Mutational analysis of a minibinder against a HigA family antidote protein

The starting design was an 88-residue minibinder that laid its second helix against the target, a bacterial addiction module antidote protein of the HigA family. All structures and binding effects described here were predicted by computation, and none was measured.

Target sequence: MSVIQPTHPGEILREEFLKPMGITPYRLAKDIGVPANRITAIIKEQRRISAETALLLSRYFGVSDSLWSNLQAHYNLEVAKDALGEKLKTIPTCQHQPPISHLTD

Starting design: NSSAEEANTPAGRRRQAIQKREALKRFLEKLPVLKILYQRKVRRALKDKSMSDKEKAERIRLITIQYIKDIIEAYKDYLKTLAAIDNQ

Computed backbone of the complex, before any changes:
Amino acid sequence: MSVIQPTHPGEILREEFLKPMGITPYRLAKDIGVPANRITAIIKEQRRISAETALLLSRYFGVSDSLWSNLQAHYNLEVAKDALGEKLKTIPTCQHQPPISHLTD
Amino acid sequence: NSSAEEANTPAGRRRQAIQKREALKRFLEKLPVLKILYQRKVRRALKDKSMSDKEKAERIRLITIQYIKDIIEAYKDYLKTLAAIDNQ
Repeated sequence: MSVIQPTHPGEILREEFLKPMGITPYRLAKDIGVPANRITAIIKEQRRISAETALLLSRYFGVSDSLWSNLQAHYNLEVAKDALGEKLKTIPTCQHQPPISHLTD
Repeated sequence: NSSAEEANTPAGRRRQAIQKREALKRFLEKLPVLKILYQRKVRRALKDKSMSDKEKAERIRLITIQYIKDIIEAYKDYLKTLAAIDNQ
């Protein structure tokens, strides 16, 4: 099976937001108050979207605060799955009662 | 953080209700992510000049199947979370 390449959040930002809206990376960086090279690195898929940048993008584009963070987390998980490959299937599931009945600590 | 309260008390039932609402919110927040990713993958396939129309159709069918599987898995994860909350 050819591995479906994980979709970097920078591809989404570039292709589904900036290009259709006619917004340059430099205008975006100016409007949200970040260095321009941060945005260009993200859209080149060379840099992850940090939580702070994700919130700024979500606010700027008027989407849920969690959208960009969730896109990044999804990408990270897909990359990790590809890297682990068959090793992931060898990890047993714990049979003990979890000590974390309070998961929000 | 109603520490130590039992699930069969009014405070315990409220804690479980909050946990269930948060579980639903997390599930629902995954859906726009999966949709945007699906749309991007389909558009990428349609623009790929190295593929014939038949190859594009097959690629899009596989992308669509995976999208449906991803939604089902997100829902299954939500149901597992609800069951775990009920067993507290």

Along binder helix 2, V33 rested on target N70 and L71, I36 on target I12, and L37 on target T7, I12, L71 and H74. Further along, binder R40, R43 and R44 formed salt bridges to an acidic patch containing target E11 and E16, while binder K41 lay against target I4. Each mutant was built on and compared with the current lead, initially this design.

1. L37I/R40M changed two helix 2 residues. L37 had contacted target T7, I12, L71 and H74, and R40 had lain across target E11, I12, E15 and E16, pairing with the charges of E11 and E16. With these mutations, predicted affinity fell sharply, and the starting design was kept. The mutant could not be placed reliably on the target. Loss of the salt bridges may have contributed, but this mutant did not separate the two mutations.

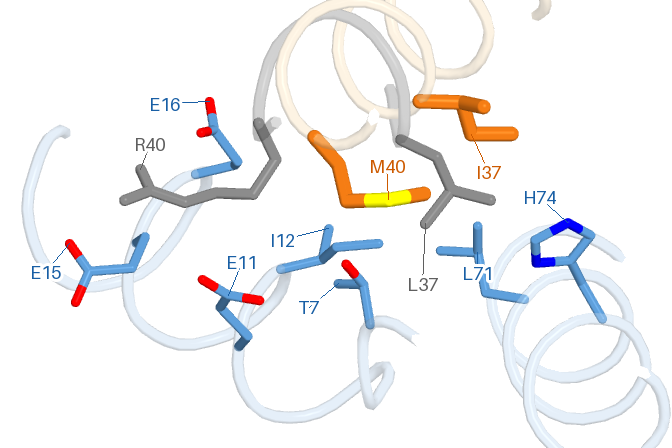
Binder L37I/R40M with target T7, E11, I12, E15, E16, L71 and H74; in the close-ups, old side chains are gray, new ones orange and target residues blue. These views use one predicted model apiece and draw its polar contacts as dashes; the description keeps to bonds found in a majority of the models.

2. R40H replaced only the arginine that bridged target E11 and E16. With histidine engineered in, the binder was predicted to be a tighter partner, and it became the current lead. H40 hydrogen-bonded to both glutamates and still packed against target E11, I12, E15 and E16. Elsewhere, binder V33 reached target H74, and binder R44 lost a hydrogen bond to target T7. The compact ring probably suited the patch by supplying hydrogen bonds with less flexibility than arginine.

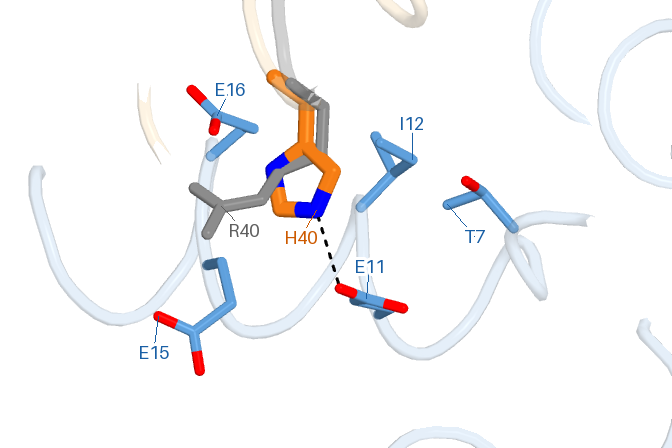
Binder R40H with target T7, E11, I12, E15 and E16.

3. L34H altered a helix 2 leucine that only grazed target H74. In the model, the mutant behaved much like the current lead, and it was not kept. H34 made equally marginal contact with target H74, which may explain the result. Binder I36 exchanged target F17 for L67, and binder V33 left target H74.

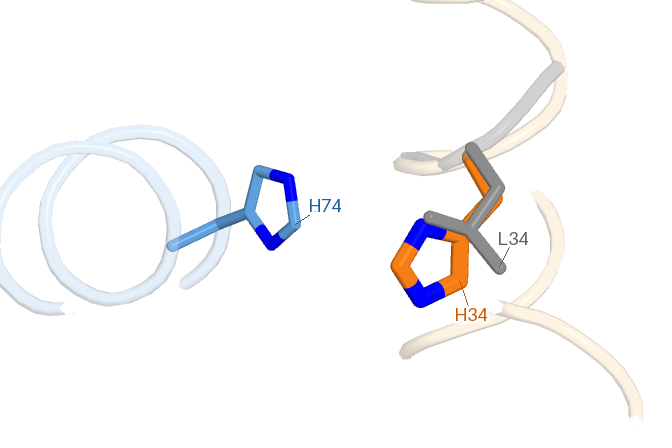
Binder L34H with target H74.

4. N1D/E29D changed the binder's first residue, in a loop with no lasting target contact, and a helix 2 glutamate that brushed target S66 and N70. Grafting the pair onto the current lead left its predicted grip about the same, and neither was retained. D29 hydrogen-bonded to target S66, while D1 remained unengaged. The binder also shifted, and its I63 lost contact with target I4, possibly offsetting the new bond.

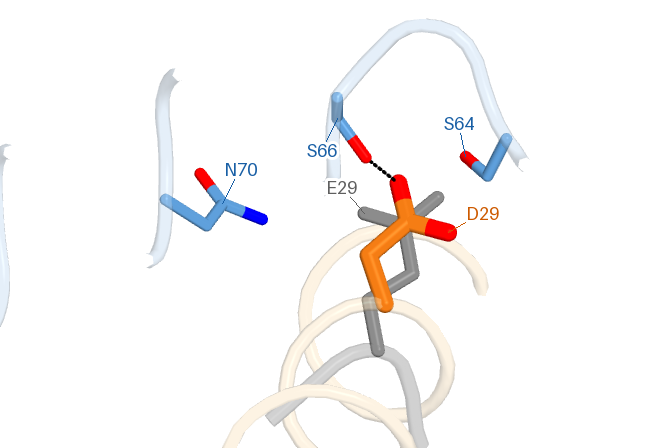
Binder E29D with target S64, S66 and N70.

5. L34F again replaced the leucine at the edge of target H74. With this mutation, predicted affinity increased, and F34 joined H40 in the current lead. The phenylalanine packed against target H74. Binder E29 gained a hydrogen bond to target S66, binder L62 met target V3, and binder V33 and I36 changed contacts as they had with L34H. The large, nonpolar ring probably covered the target histidine in a way that neither leucine nor histidine had.

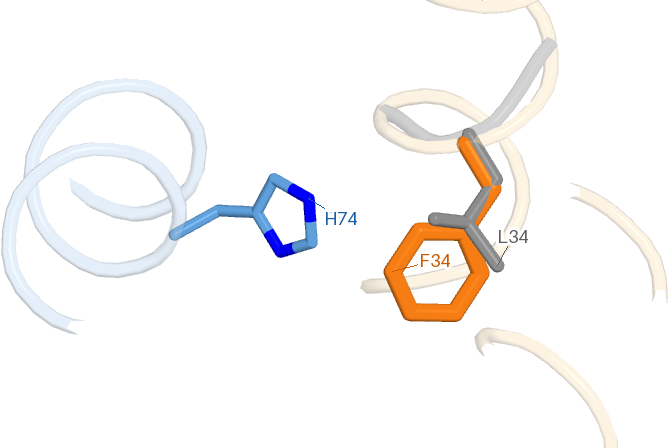
Binder L34F with target H74.

6. R59V replaced a helix 3 arginine that scarcely reached target V3. With valine installed, the binder was expected to be an essentially unchanged partner, and R59 was kept. V59 made no persistent target contact, suggesting that the position contributed little.

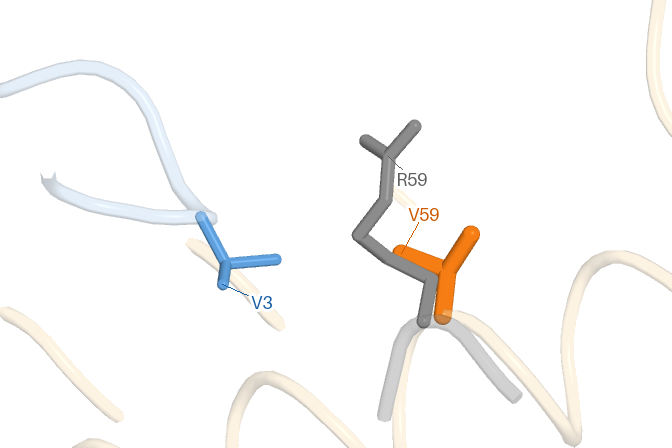
Binder R59V with target V3.

7. D70R/E73F changed two acidic residues of helix 3. D70 had sat near the like charge of target E78, and E73 had formed a salt bridge with target K81. The mutant behaved as a weaker binder in the model and was set aside. R70 formed a salt bridge with target E78 and both packed against and hydrogen-bonded to target H74, whereas F73 found no stable partner. The binder shifted, separating its E29, F34 and L62 from target S66, H74 and V3, respectively. These losses, with that of the original salt bridge, apparently outweighed the new contacts, although neither mutation could be blamed alone.

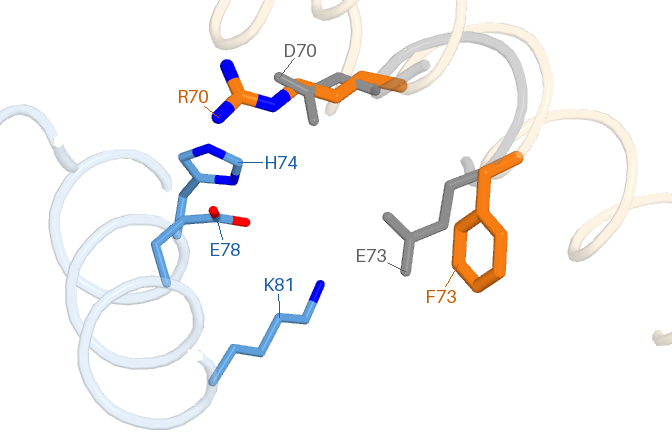
Binder D70R/E73F with target H74, E78 and K81.

8. T81G removed a helix 3 side chain that had no consistent contact with the target. Adding it to the current lead left the computed grip about the same, and it was not adopted. G81 was also unengaged, although binder V33 regained target H74. Glycine tends to destabilize helices, but any such cost was not evident in this comparison.

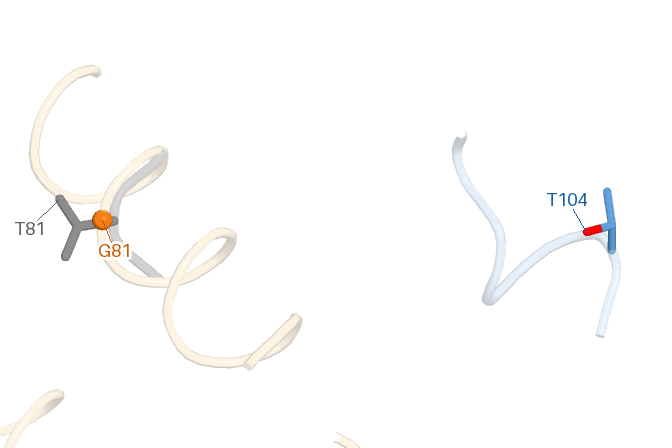
Binder T81G with target T104.

9. H40T replaced the histidine that hydrogen-bonded to target E11 and E16 and also lay against target I12 and E15. With threonine there, predicted affinity dropped steeply, and H40 was kept. T40 retained the bond to E16 but lost the bond to E11 and the contact with E15. The binder moved: its F34 left target H74, its L37 left target I12, and its I36 traded target L67 for F17. Threonine was probably too short to bond to both glutamates.

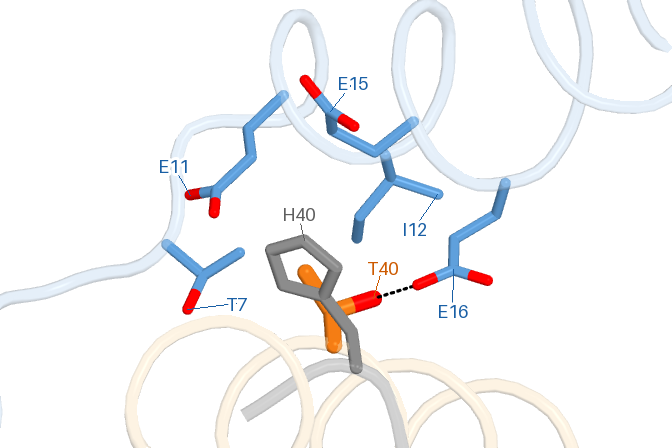
Binder H40T with target T7, E11, I12, E15 and E16.

10. L37I, now alone, changed the leucine seated among target T7, I12, L71 and H74. Carrying isoleucine, the binder was predicted to be a comparable partner, and the current lead stood. I37 held target L71 and H74 but not T7 or I12. Binder V33 gained target H74 and binder K41 bonded to the backbone of target Q5, while binder E29 and I63 lost target S66 and I4, respectively. These changes seemed to balance. The tolerance pointed to R40M as the likelier cause of the decline in mutant 1, although the backgrounds differed.

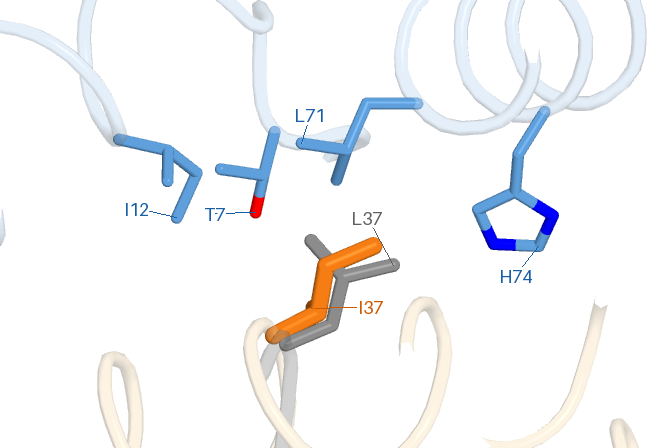
Binder L37I with target T7, I12, L71 and H74.

11. H40T/R44K changed the histidine spanning target E11 and E16, together with the arginine one turn later that paired with target E11. The mutant behaved as a severely compromised binder in the model and was discarded. K44 preserved the salt bridge. T40 bonded to target E16 and touched I12, but no longer engaged E11 or E15, and binder L62 left target V3. Given mutant 9, H40T was probably sufficient to explain the decline.

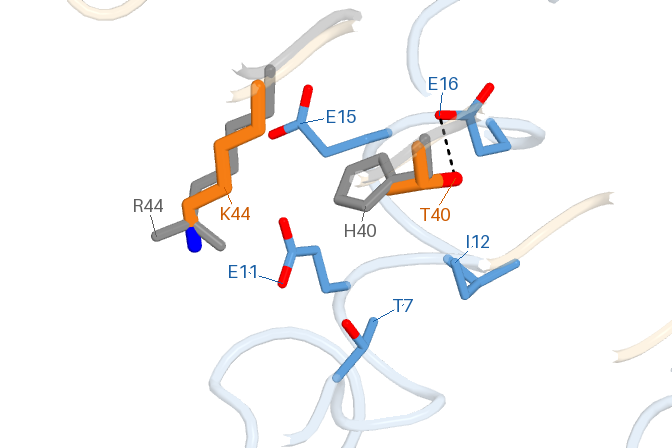
Binder H40T/R44K with target T7, E11, I12, E15 and E16.

12. I36W enlarged a helix 2 residue that rested on target I12 and L67. Grafting it onto the current lead loosened the predicted grip, and I36 was kept. W36 contacted target E16, F17 and L67 but not I12, and binder V33 gained target H74. The bulky indole may have been unable to sit against target I12 as the smaller aliphatic side chain had.

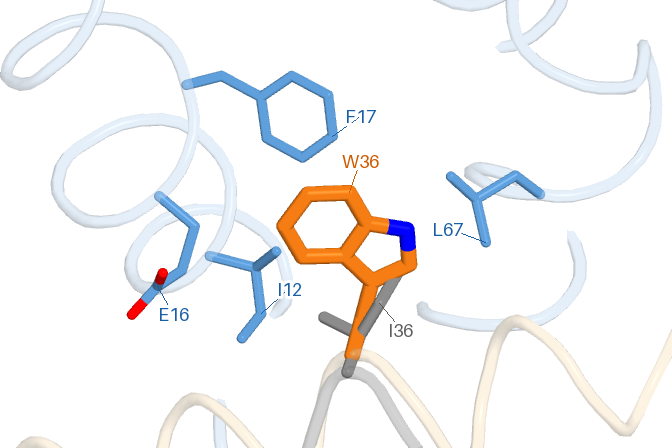
Binder I36W with target I12, E16, F17 and L67.

13. P32M/F34Q changed a helix 2 proline that skimmed target L67 and the phenylalanine lying against target H74. With both mutations, computed affinity decreased, and neither was retained. M32 and Q34 only brushed those respective target residues. Binder L62 lost target V3, binder E73 lost its salt bridge to target K81, and binder D70 no longer lay near target E78. Loss of the aromatic packing was a plausible cause, consistent with the other residues tried at position 34, but an effect of P32M could not be excluded.

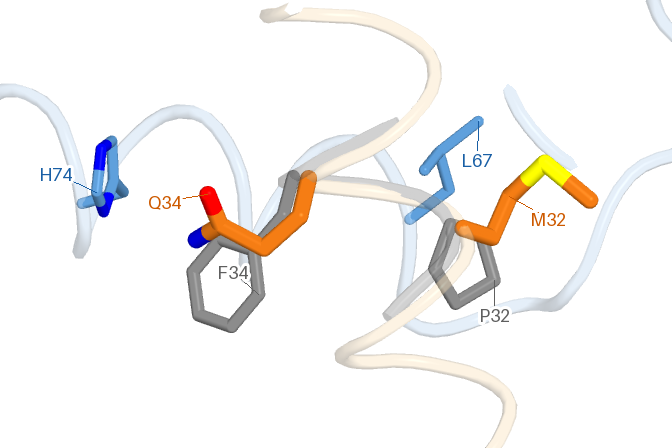
Binder P32M/F34Q with target L67 and H74.

14. K30M/K41R replaced two helix 2 lysines. K30 had lightly touched target N70, and K41 had rested on target I4. With both mutations engineered in, the binder was predicted to be a tighter partner, and it became the current lead. M30 packed against target N70 and H74, while R41 kept target I4 and added a hydrogen bond to target T7. Binder E29, L37 and I63 lost their contacts with target S66, H74 and I4, respectively. Methionine's nonpolar surface, arginine's hydrogen bond or both could have supplied the gain.

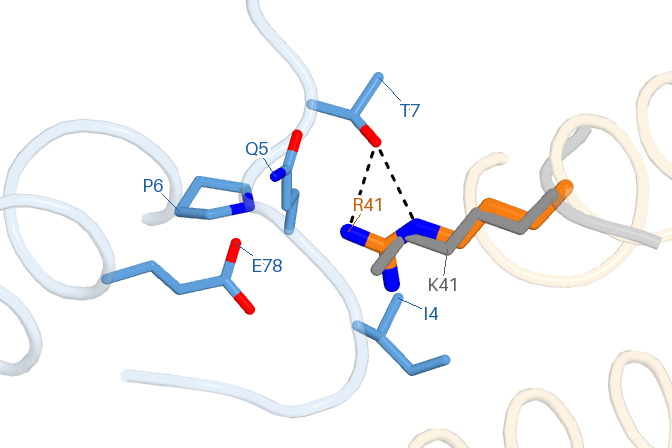
Binder K41R with target I4, Q5, P6, T7 and E78.

15. N87M altered a residue at the end of helix 3 that had no sustained target contact. In the model, the mutant behaved as a binder equivalent to the current lead, and it was not carried forward. M87 merely grazed target Q97, probably too lightly to matter.

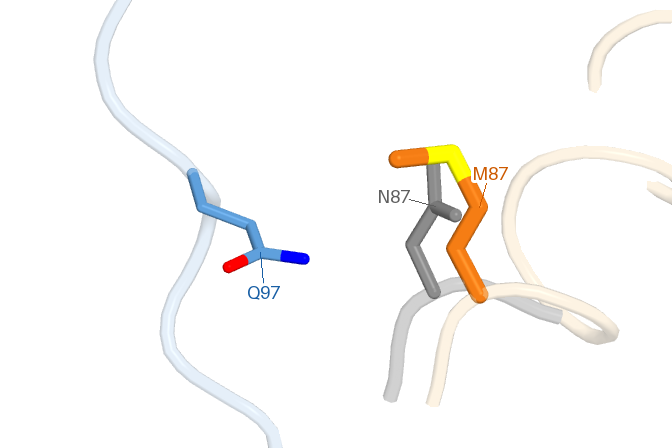
Binder N87M with target Q97.

16. R41L replaced the arginine that lay on target I4 and hydrogen-bonded to target T7. Placing it on the current lead left the predicted grip essentially unchanged, and R41 stayed. L41 lost the hydrogen bond and made only glancing contact with both residues. The arginine's contacts therefore seemed dispensable, suggesting indirectly that K30M had mattered more in mutant 14.

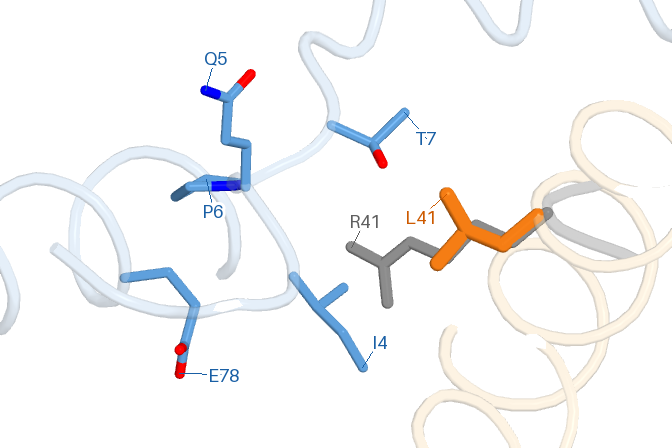
Binder R41L with target I4, Q5, P6, T7 and E78.

17. H40T, now in the presence of binder M30 and R41, again replaced the histidine bonded to target E11 and E16. Predicted affinity decreased, though less steeply than in mutant 9, and H40 was kept. T40 again lacked the hydrogen bond to target E11 and the contact with E15. Binder I36 moved from target L67 to E16 and F17, and binder L37 from target I12 to H74. Threonine's limited reach remained the likely explanation.

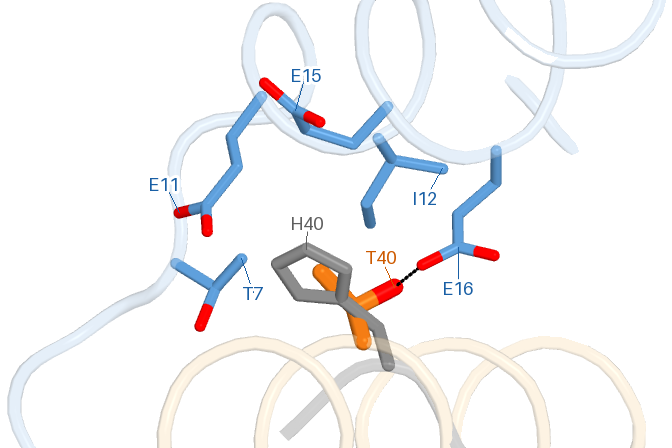
Binder H40T with target T7, E11, I12, E15 and E16.

18. E73K reversed the charge of the helix 3 glutamate paired with target K81. With lysine introduced, the binder was expected to be much the same partner, and the current lead was retained. K73 lost the salt bridge and hardly touched target K81. That bridge apparently contributed little, so its loss alone was unlikely to explain mutant 7.

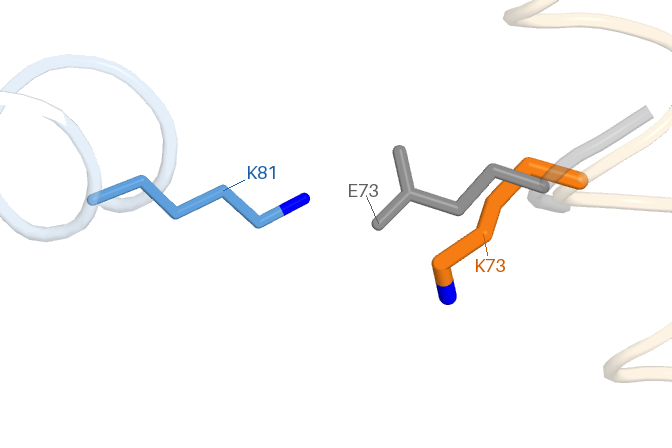
Binder E73K with target K81.

The best design overall was mutant 14, which carried K30M/L34F/R40H/K41R relative to the starting design. It was predicted to bind far better than that design, and its interface was modelled with confidence.

Final design: NSSAEEANTPAGRRRQAIQKREALKRFLEMLPVFKILYQHRVRRALKDKSMSDKEKAERIRLITIQYIKDIIEAYKDYLKTLAAIDNQ

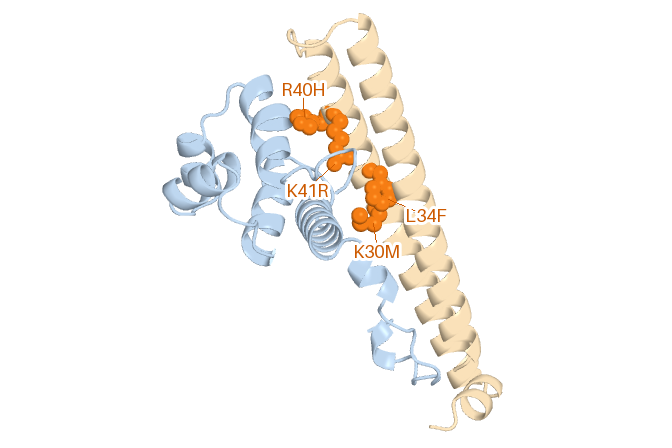
The final complex, with the target in pale blue, the binder in pale orange and the side chains that differ from the starting design as orange spheres.

Overall, the predictions favored an interface carried by binder helix 2. Position 40 was best served by histidine, which hydrogen-bonded to both target E11 and E16, beside salt bridges from binder R43 and R44. Earlier in the helix, they favored nonpolar side chains: phenylalanine at 34 against target H74, probably methionine at 30 against target N70 and H74, and medium-sized aliphatic residues at 36 and 37 over target I12, L67 and L71. Binder V33 contacted target N70 and L71 but was never varied, nor were L62 and Q66 of helix 3, which rested on target V3 and I4. Binder position 41 accepted arginine or leucine, and single mutations at 59, 73, 81 and 87 made little difference. The predictions disfavored threonine at 40 and tryptophan at 36, as well as the combinations L37I/R40M, P32M/F34Q and D70R/E73F, the latter two of which lost the aromatic packing against target H74.